The starting design was a nanobody that met the FAD assembly factor SdhE, from Pseudomonadota, with all three CDRs and part of its framework. Every structure and binding effect described here was computed, not measured.

Target: MTGDAELETRRKRLLYRSVYRGNKENDILLGQFAQAHIEGFGALELDQYERLLNTSDNDIFDWITGKADVPPEADTPVLRQLLAFKVRF

Starting nanobody: QVQLVESGGGLVQAGGSLRLSCAVSGRTSNVLNMGWFRQAPGKEREFVAGILVSSGFTYVADSAKGRFTISRDNAKNSVYLQMDSLKPEDTALYYCAARAFVTDSYGRTVAQWTYWGQGTQVTVSS

The two are predicted to dock like this:
């Protein structure tokens, strides 16, 4: 499997994880975000996004709403794109 | 810079309603969230309600669920807090706030509640 095929397989896996988290608000937000952005993610962005998806739904929600500050170790360009993303509910 | 000016505070009896307004002006392109916070005497400032500017999604603190509603009117550049079923424990100075990307001391862009109004007093009598 070549580097491009590995990236495409990874994009499909992370898109699936974005849509099926089991929290209605986060499924909509992360699902729409991934559908809009994941085809443009290279290896670096996919690393940042996977780390974000490994984070609890409560932490993600608290960061999006501003109930909690984003810790420096989680503050990536991909998270900043998510914070600014226009979702349709 | 974002400038925020609250109005609509006052004295109201328990069980009553009040609508707070926040006039928003200045450069808002970096604003991610608008929100309301409150601070009672001797207590720390606490979150009350917020809205994601990008989507219009609203959220409220547990203490305000079912009673308070935040809304935004883009045409009037205003944010509102409708407060119903008021209780004496809602007595506080209420602040409008805006959360935006700012650069920290390490040169990284972080999201913070940076812009604050001067506050409007809400007093709920028993």
């Amino acid at each position: 499997m070549t580097g491009d095929a590995e990236l495409e397989t990874r994009r499909k896996r992370l898109l699936y994880r974005s849509v099926y988290r089991g929290n209605k608000e986060n499924d909509i937000l992360l699902g729409q975000f991934a559908q809009a952005h994941i085809e443009g993610f290279g290896a670096l962005e996919l690393d940042q996004y996977e780390r974000l998806l490994n984070t609890s739904d409560n932490d993600i929600f608290d960061w999006i709403t501003g109930k909690a500050d984003v810790p420096p170790e989680a503050d990536t360009p991909v998270l900043r794109q998510l914070l600014a993303f226009k979702v349709r509910f | 810079q974002v400038q925020l000016v609250e109005s609509g505070g006052g004295l109201v009896q328990a069980g009553g309603s009040l609508r707070l307004s926040c006039a928003v002006s200045g450069r808002t392109s970096n604003v991610l969230n608008m929100g309301w916070f409150r601070q009672a005497p001797g207590k720390e400032r606490e979150f009350v309600a917020g809205i994601l500017v990008s989507s219009g999604f609203t959220y409220v603190a547990d203490s305000a669920k079912g009673r308070f509603t935040i809304s935004r009117d883009n045409a009037k550049n205003s944010v509102y807090l409708q407060m119903d079923s008021l209780k004496p424990e809602d007595t506080a100075l209420y602040y409008c706030a805006a959360r935006a990307f700012v650069t920290d001391s390490y040169g990284r862009t972080v999201a913070q509640w940076t812009y604050w109004g001067q506050g409007t007093q809400v007093t709920v009598s028993s």

Numbering ran sequentially along each chain, not by an antibody scheme. The binder's Asn33, Tyr59, Arg99 and Trp113 hydrogen-bonded to the target's backbone from Trp63 to Gly66, where a helix gave way to a loop. In CDR2, Phe57 lay against target Glu25, Phe61 and Phe89; in CDR3, Phe101 rested on target Arg80 and Leu83. Each variant mutated the running best, initially this nanobody.

## Variant 1: positions 52 and 99

With glutamine in place of Leu52 and phenylalanine in place of Arg99, predicted binding was weaker than in the running best. Leu52 had rested on target Ile64, and Arg99 had hydrogen-bonded to the backbone of target Trp63 and Ile64, which a phenyl ring cannot do. No reliable pose emerged, and neither mutation could be blamed alone.

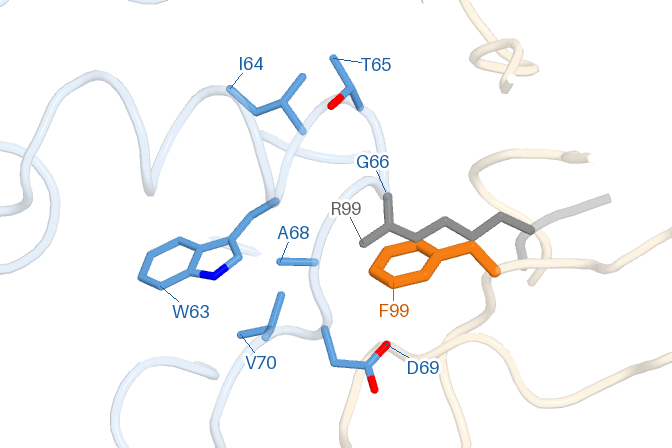
Phenylalanine (new, orange) in place of Arg99 (old, gray), with target residues including Trp63 to Gly66 in blue. Throughout, dashed lines are the polar contacts of just the one model drawn; the text goes by what most predictions agree on, which may be fewer bonds.

## Variant 2: position 113

Next came tyrosine in place of Trp113, and predicted affinity worsened. Tryptophan had covered target Gly66 and hydrogen-bonded to its backbone. Tyrosine's placement was uncertain, but its differently shaped ring may have been unable to do both.

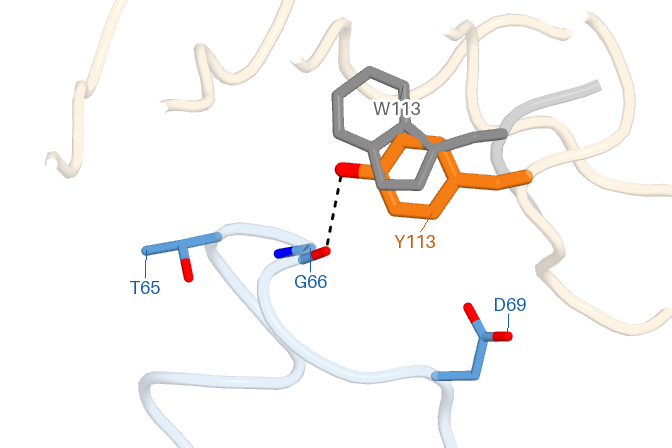
Tyrosine in place of Trp113, near target Thr65, Gly66 and Asp69.

## Variant 3: position 99

Owing to leucine in place of Arg99, the modelled complex weakened. Its geometry was unresolved, but leucine's side chain has no hydrogen-bond donor, so losing arginine's bonds to the target's helix end was a plausible cause.

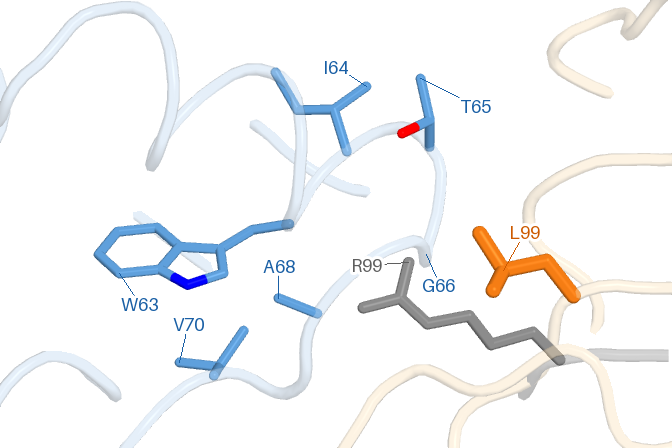
Leucine in place of Arg99, near target Trp63 to Gly66.

## Variant 4: position 111

What arginine in place of Ala111 did to predicted binding was weaken it. This CDR3 alanine had only grazed target Leu83. Arginine could not be placed dependably; crowding or repulsion from target Arg80 remained conjecture.

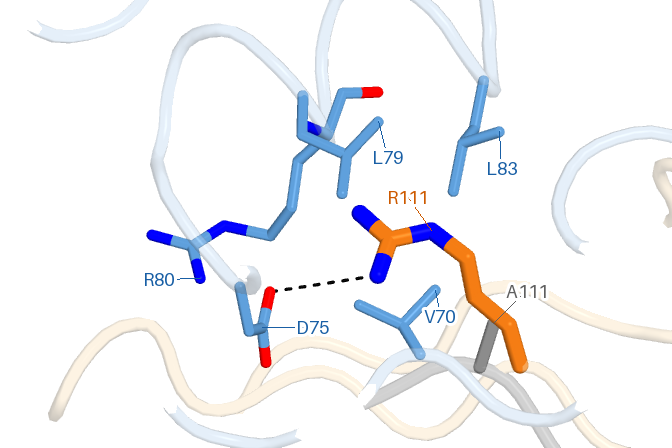
Arginine in place of Ala111, near target Asp75, Arg80 and Leu83.

## Variant 5: positions 52 and 54

With isoleucine in place of Leu52 and asparagine in place of Ser54, predicted binding was stronger than in the running best. The nanobody shifted. Ile52 gave up packing on target Ile64 for glancing contacts, while position 54 moved its hydrogen bond from the backbone of target Phe85 to that of Val87, perhaps through asparagine's longer reach.

The binder's Val60 backbone gained a hydrogen bond to target Lys67, although binder Asn33 lost one to target Ile64. Both mutations were carried forward, their separate contributions unknown.

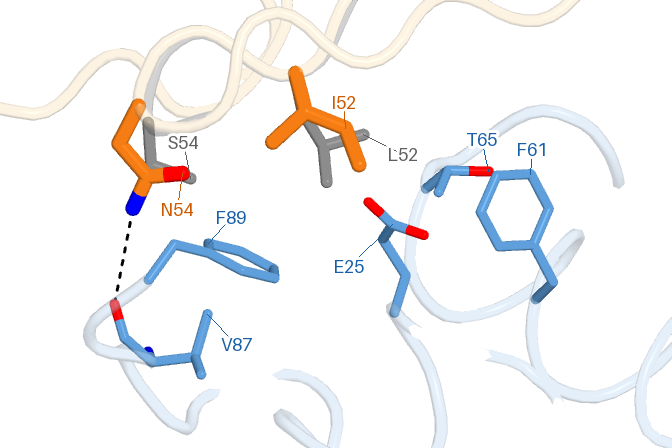
Isoleucine in place of Leu52 and asparagine in place of Ser54, near target Phe61, Thr65 and Val87, with the old binder laid onto the new pose.

## Variant 6: position 33

Threonine in place of Asn33 followed, and predicted affinity worsened sharply. This CDR1 asparagine had by then only brushed target Thr65, and the variant gave no trustworthy pose, so the contacts did not explain the loss.

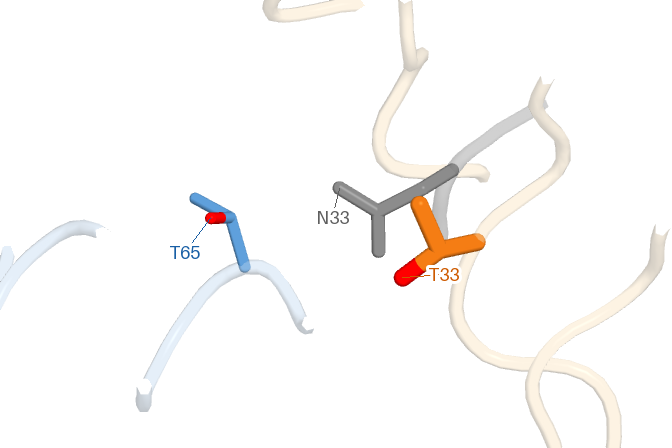
Threonine in place of Asn33, near target Thr65.

## Variant 7: position 33

Owing to leucine in place of Asn33, the modelled complex weakened greatly. Its arrangement was again uncertain. Leucine roughly matches asparagine in size, which suggested that the polar amide mattered.

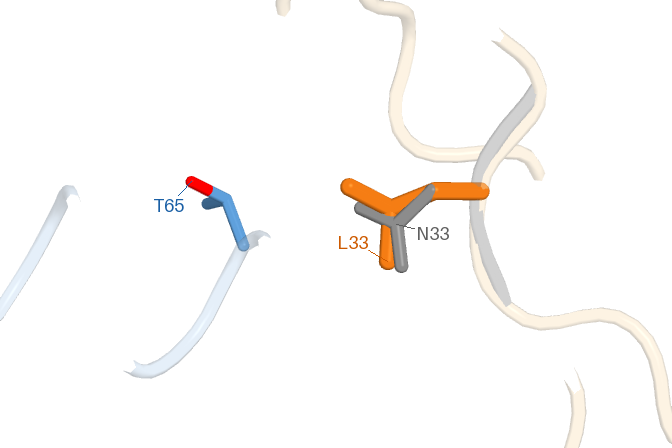
Leucine in place of Asn33, overlaid on the earlier pose near target Thr65.

## Variant 8: position 113

The effect of glutamine in place of Trp113 was to weaken predicted binding severely. No clear pose resulted. Glutamine can also donate a hydrogen bond, so the broad indole over target Gly66 probably supplied more than a donor.

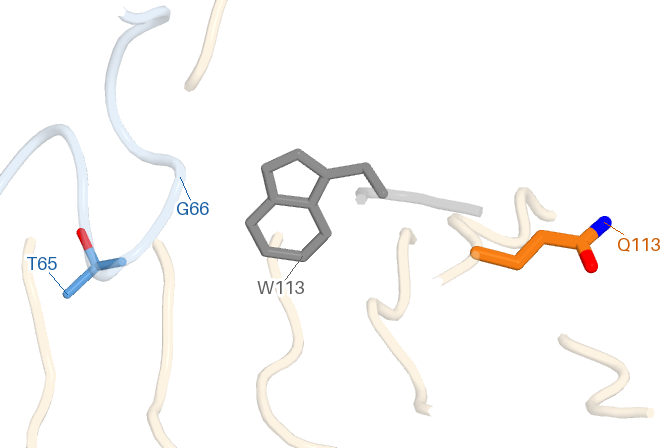
Glutamine in place of Trp113, overlaid on the earlier pose near target Thr65 and Gly66.

## Variant 9: positions 57 and 99

With arginine in place of Phe57 and lysine in place of Arg99, predicted binding was far weaker than in the running best. Phe57 had lain against target Glu25 and Phe61, and Arg99 had hydrogen-bonded to the backbone of target Ile64. The new contacts were indeterminate, and either mutation could have been responsible.

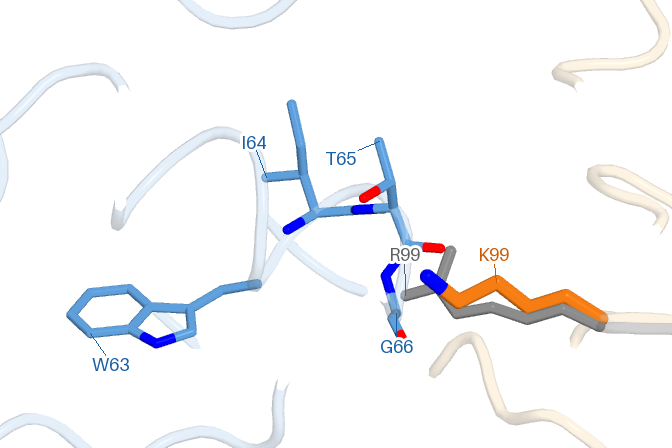
Lysine in place of Arg99, overlaid on the earlier pose near target Trp63 to Gly66.

## Variant 10: positions 54 and 99

Phenylalanine in place of Asn54 was paired with leucine in place of Arg99, and predicted affinity worsened greatly. Neither nonpolar side chain could reproduce the hydrogen bonds to the backbone of target Val87 and Ile64, respectively. Without a credible pose, that explanation stayed tentative.

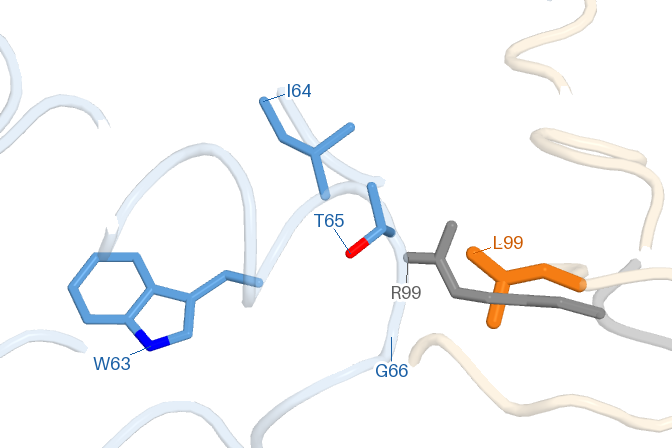
Leucine in place of Arg99, beside target Trp63 to Gly66.

## Variant 11: position 59

Owing to glycine in place of Tyr59, the modelled complex strengthened greatly. This CDR2 tyrosine had pressed against target Phe61, Thr65 and Lys67 and hydrogen-bonded to that threonine's backbone. Glycine hardly reached target Thr65, but the nanobody repositioned.

Binder Leu32 now met target Ala84, binder Phe47 met target Gly66, and binder Asn33 regained its hydrogen bond to target Ile64, while binder Arg99 lost its own to that residue. The tyrosine, for all its contacts, may have obstructed a better overall fit. Glycine was carried forward.

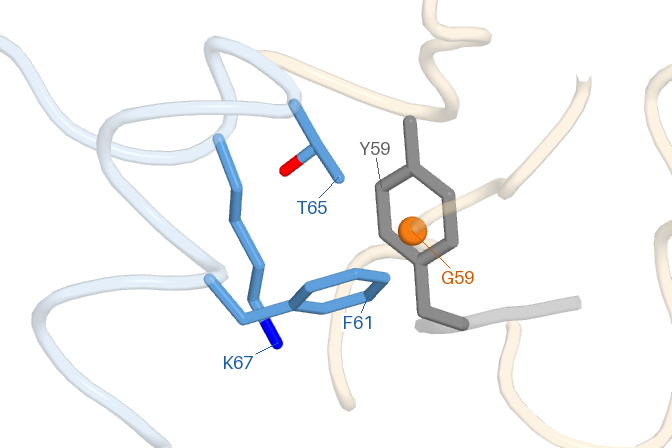
Glycine in place of Tyr59, near target Phe61, Thr65 and Lys67.

## Variant 12: position 58

What phenylalanine in place of Thr58 did to predicted binding was leave it about as it was. Both residues only skimmed target Phe61 and Thr65. Changes elsewhere may have cancelled: binder Ile52 gained packing on target Leu29, for example, while binder Asn54 lost a hydrogen bond to target Ala84. Threonine stayed.

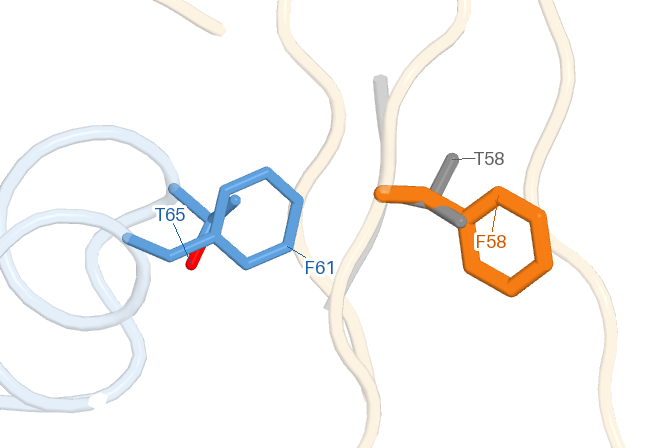
Phenylalanine in place of Thr58, near target Phe61 and Thr65.

## Variant 13: position 112

With arginine in place of Gln112, predicted binding was stronger than in the running best. Neither residue at this CDR3 position touched the target consistently, so contacts did not account for the gain. Arginine was carried forward.

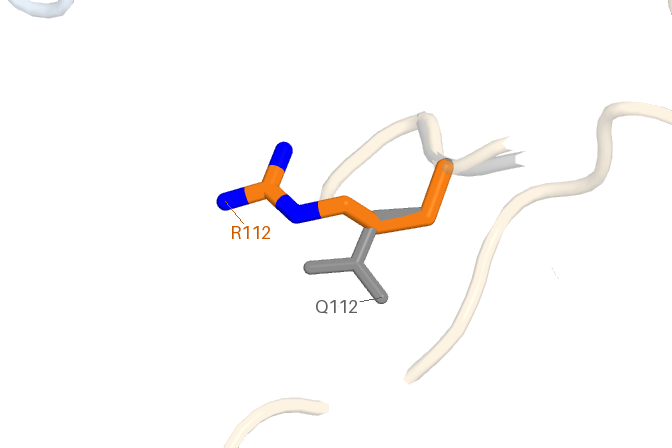
Arginine in place of Gln112, with no target residue close enough to draw.

## Variant 14: position 54

Leucine in place of Asn54 came next, and predicted affinity worsened sharply. Leucine kept the packing on target Phe85 and Lys86, but lost both the hydrogen bond to the backbone of target Ala84 and the backbone pairing with target Val87. The amide apparently helped align the two chains.

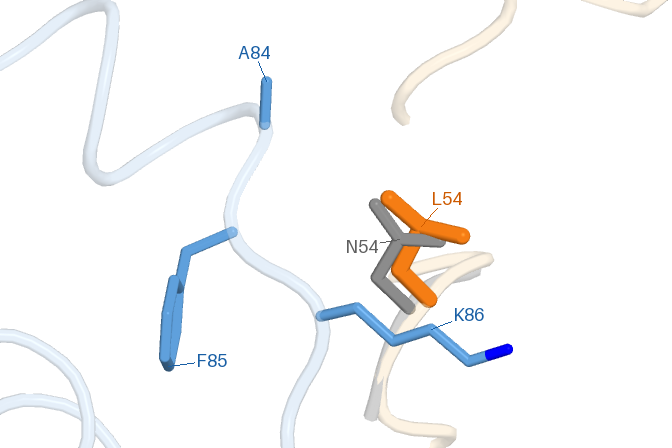
Leucine in place of Asn54, near target Ala84, Phe85 and Lys86.

## Variant 15: position 99

Owing to lysine in place of Arg99, the modelled complex weakened greatly. Arginine had hydrogen-bonded to the backbone of target Trp63 and lain over target Gly66; lysine scarcely reached either. Since the charge was unchanged, arginine's length and flat guanidinium group were probably what counted.

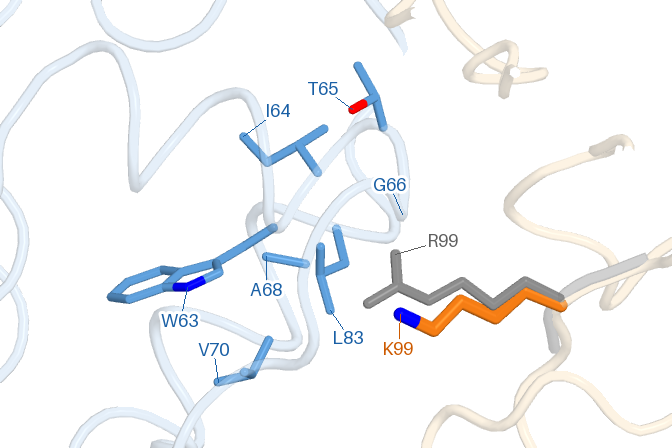
Lysine in place of Arg99, near target Trp63, Gly66 and Leu83.

## Variant 16: position 57

The effect of leucine in place of Phe57 was to weaken predicted binding severely. The ring had spanned target Glu25, Ile28, Leu29, Phe61 and Phe89, of which leucine reached only Glu25 and Phe61. It seemed too small for this largely hydrophobic patch.

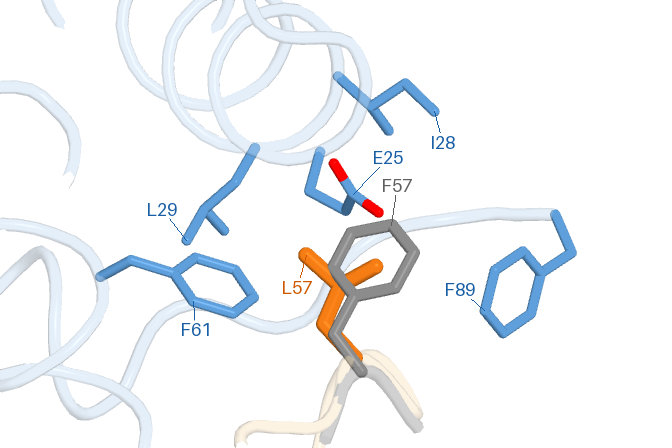
Leucine in place of Phe57, near target Glu25, Ile28, Leu29, Phe61 and Phe89.

## What the predictions favored

The overall best was variant 13, carrying Ile52, Asn54, Gly59 and Arg112. Its interface was confidently modelled, and its predicted binding far exceeded the starting design's.

Final nanobody: QVQLVESGGGLVQAGGSLRLSCAVSGRTSNVLNMGWFRQAPGKEREFVAGIIVNSGFTGVADSAKGRFTISRDNAKNSVYLQMDSLKPEDTALYYCAARAFVTDSYGRTVARWTYWGQGTQVTVSS

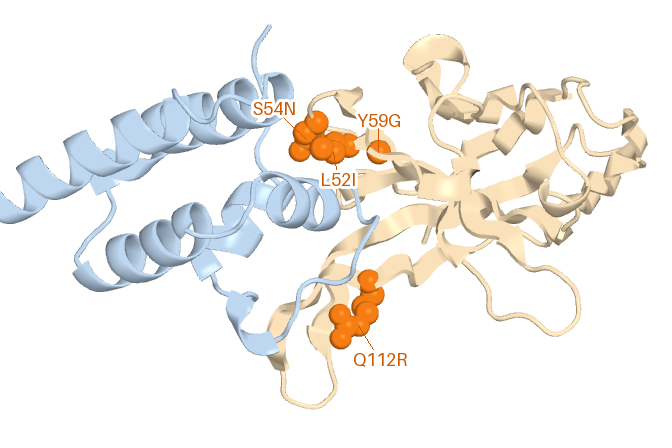
The final complex, with the target pale blue, the binder pale orange and the mutated side chains as orange spheres.

The predictions favored a binder that hydrogen-bonded to two stretches of SdhE backbone. Target Trp63 to Gly66 was best served by asparagine at binder position 33, arginine at 99 and tryptophan at 113, and target Ala84 to Val87 by asparagine at 54. The hydrophobic patch around target Phe61 favored an aromatic ring at binder position 57. Binder Phe101 on target Arg80 and Leu83, and a salt bridge from binder Asp62 to target Lys67, also belonged to the interface, though neither was mutated.

The predictions also preferred glycine to bulky tyrosine at binder position 59 and, for unclear reasons, arginine at 112. They disfavored nonpolar replacements for the hydrogen-bonding side chains, arginine at 111, and even conservative mutations at the main contacts: lysine at 99, tyrosine at 113 and leucine at 57.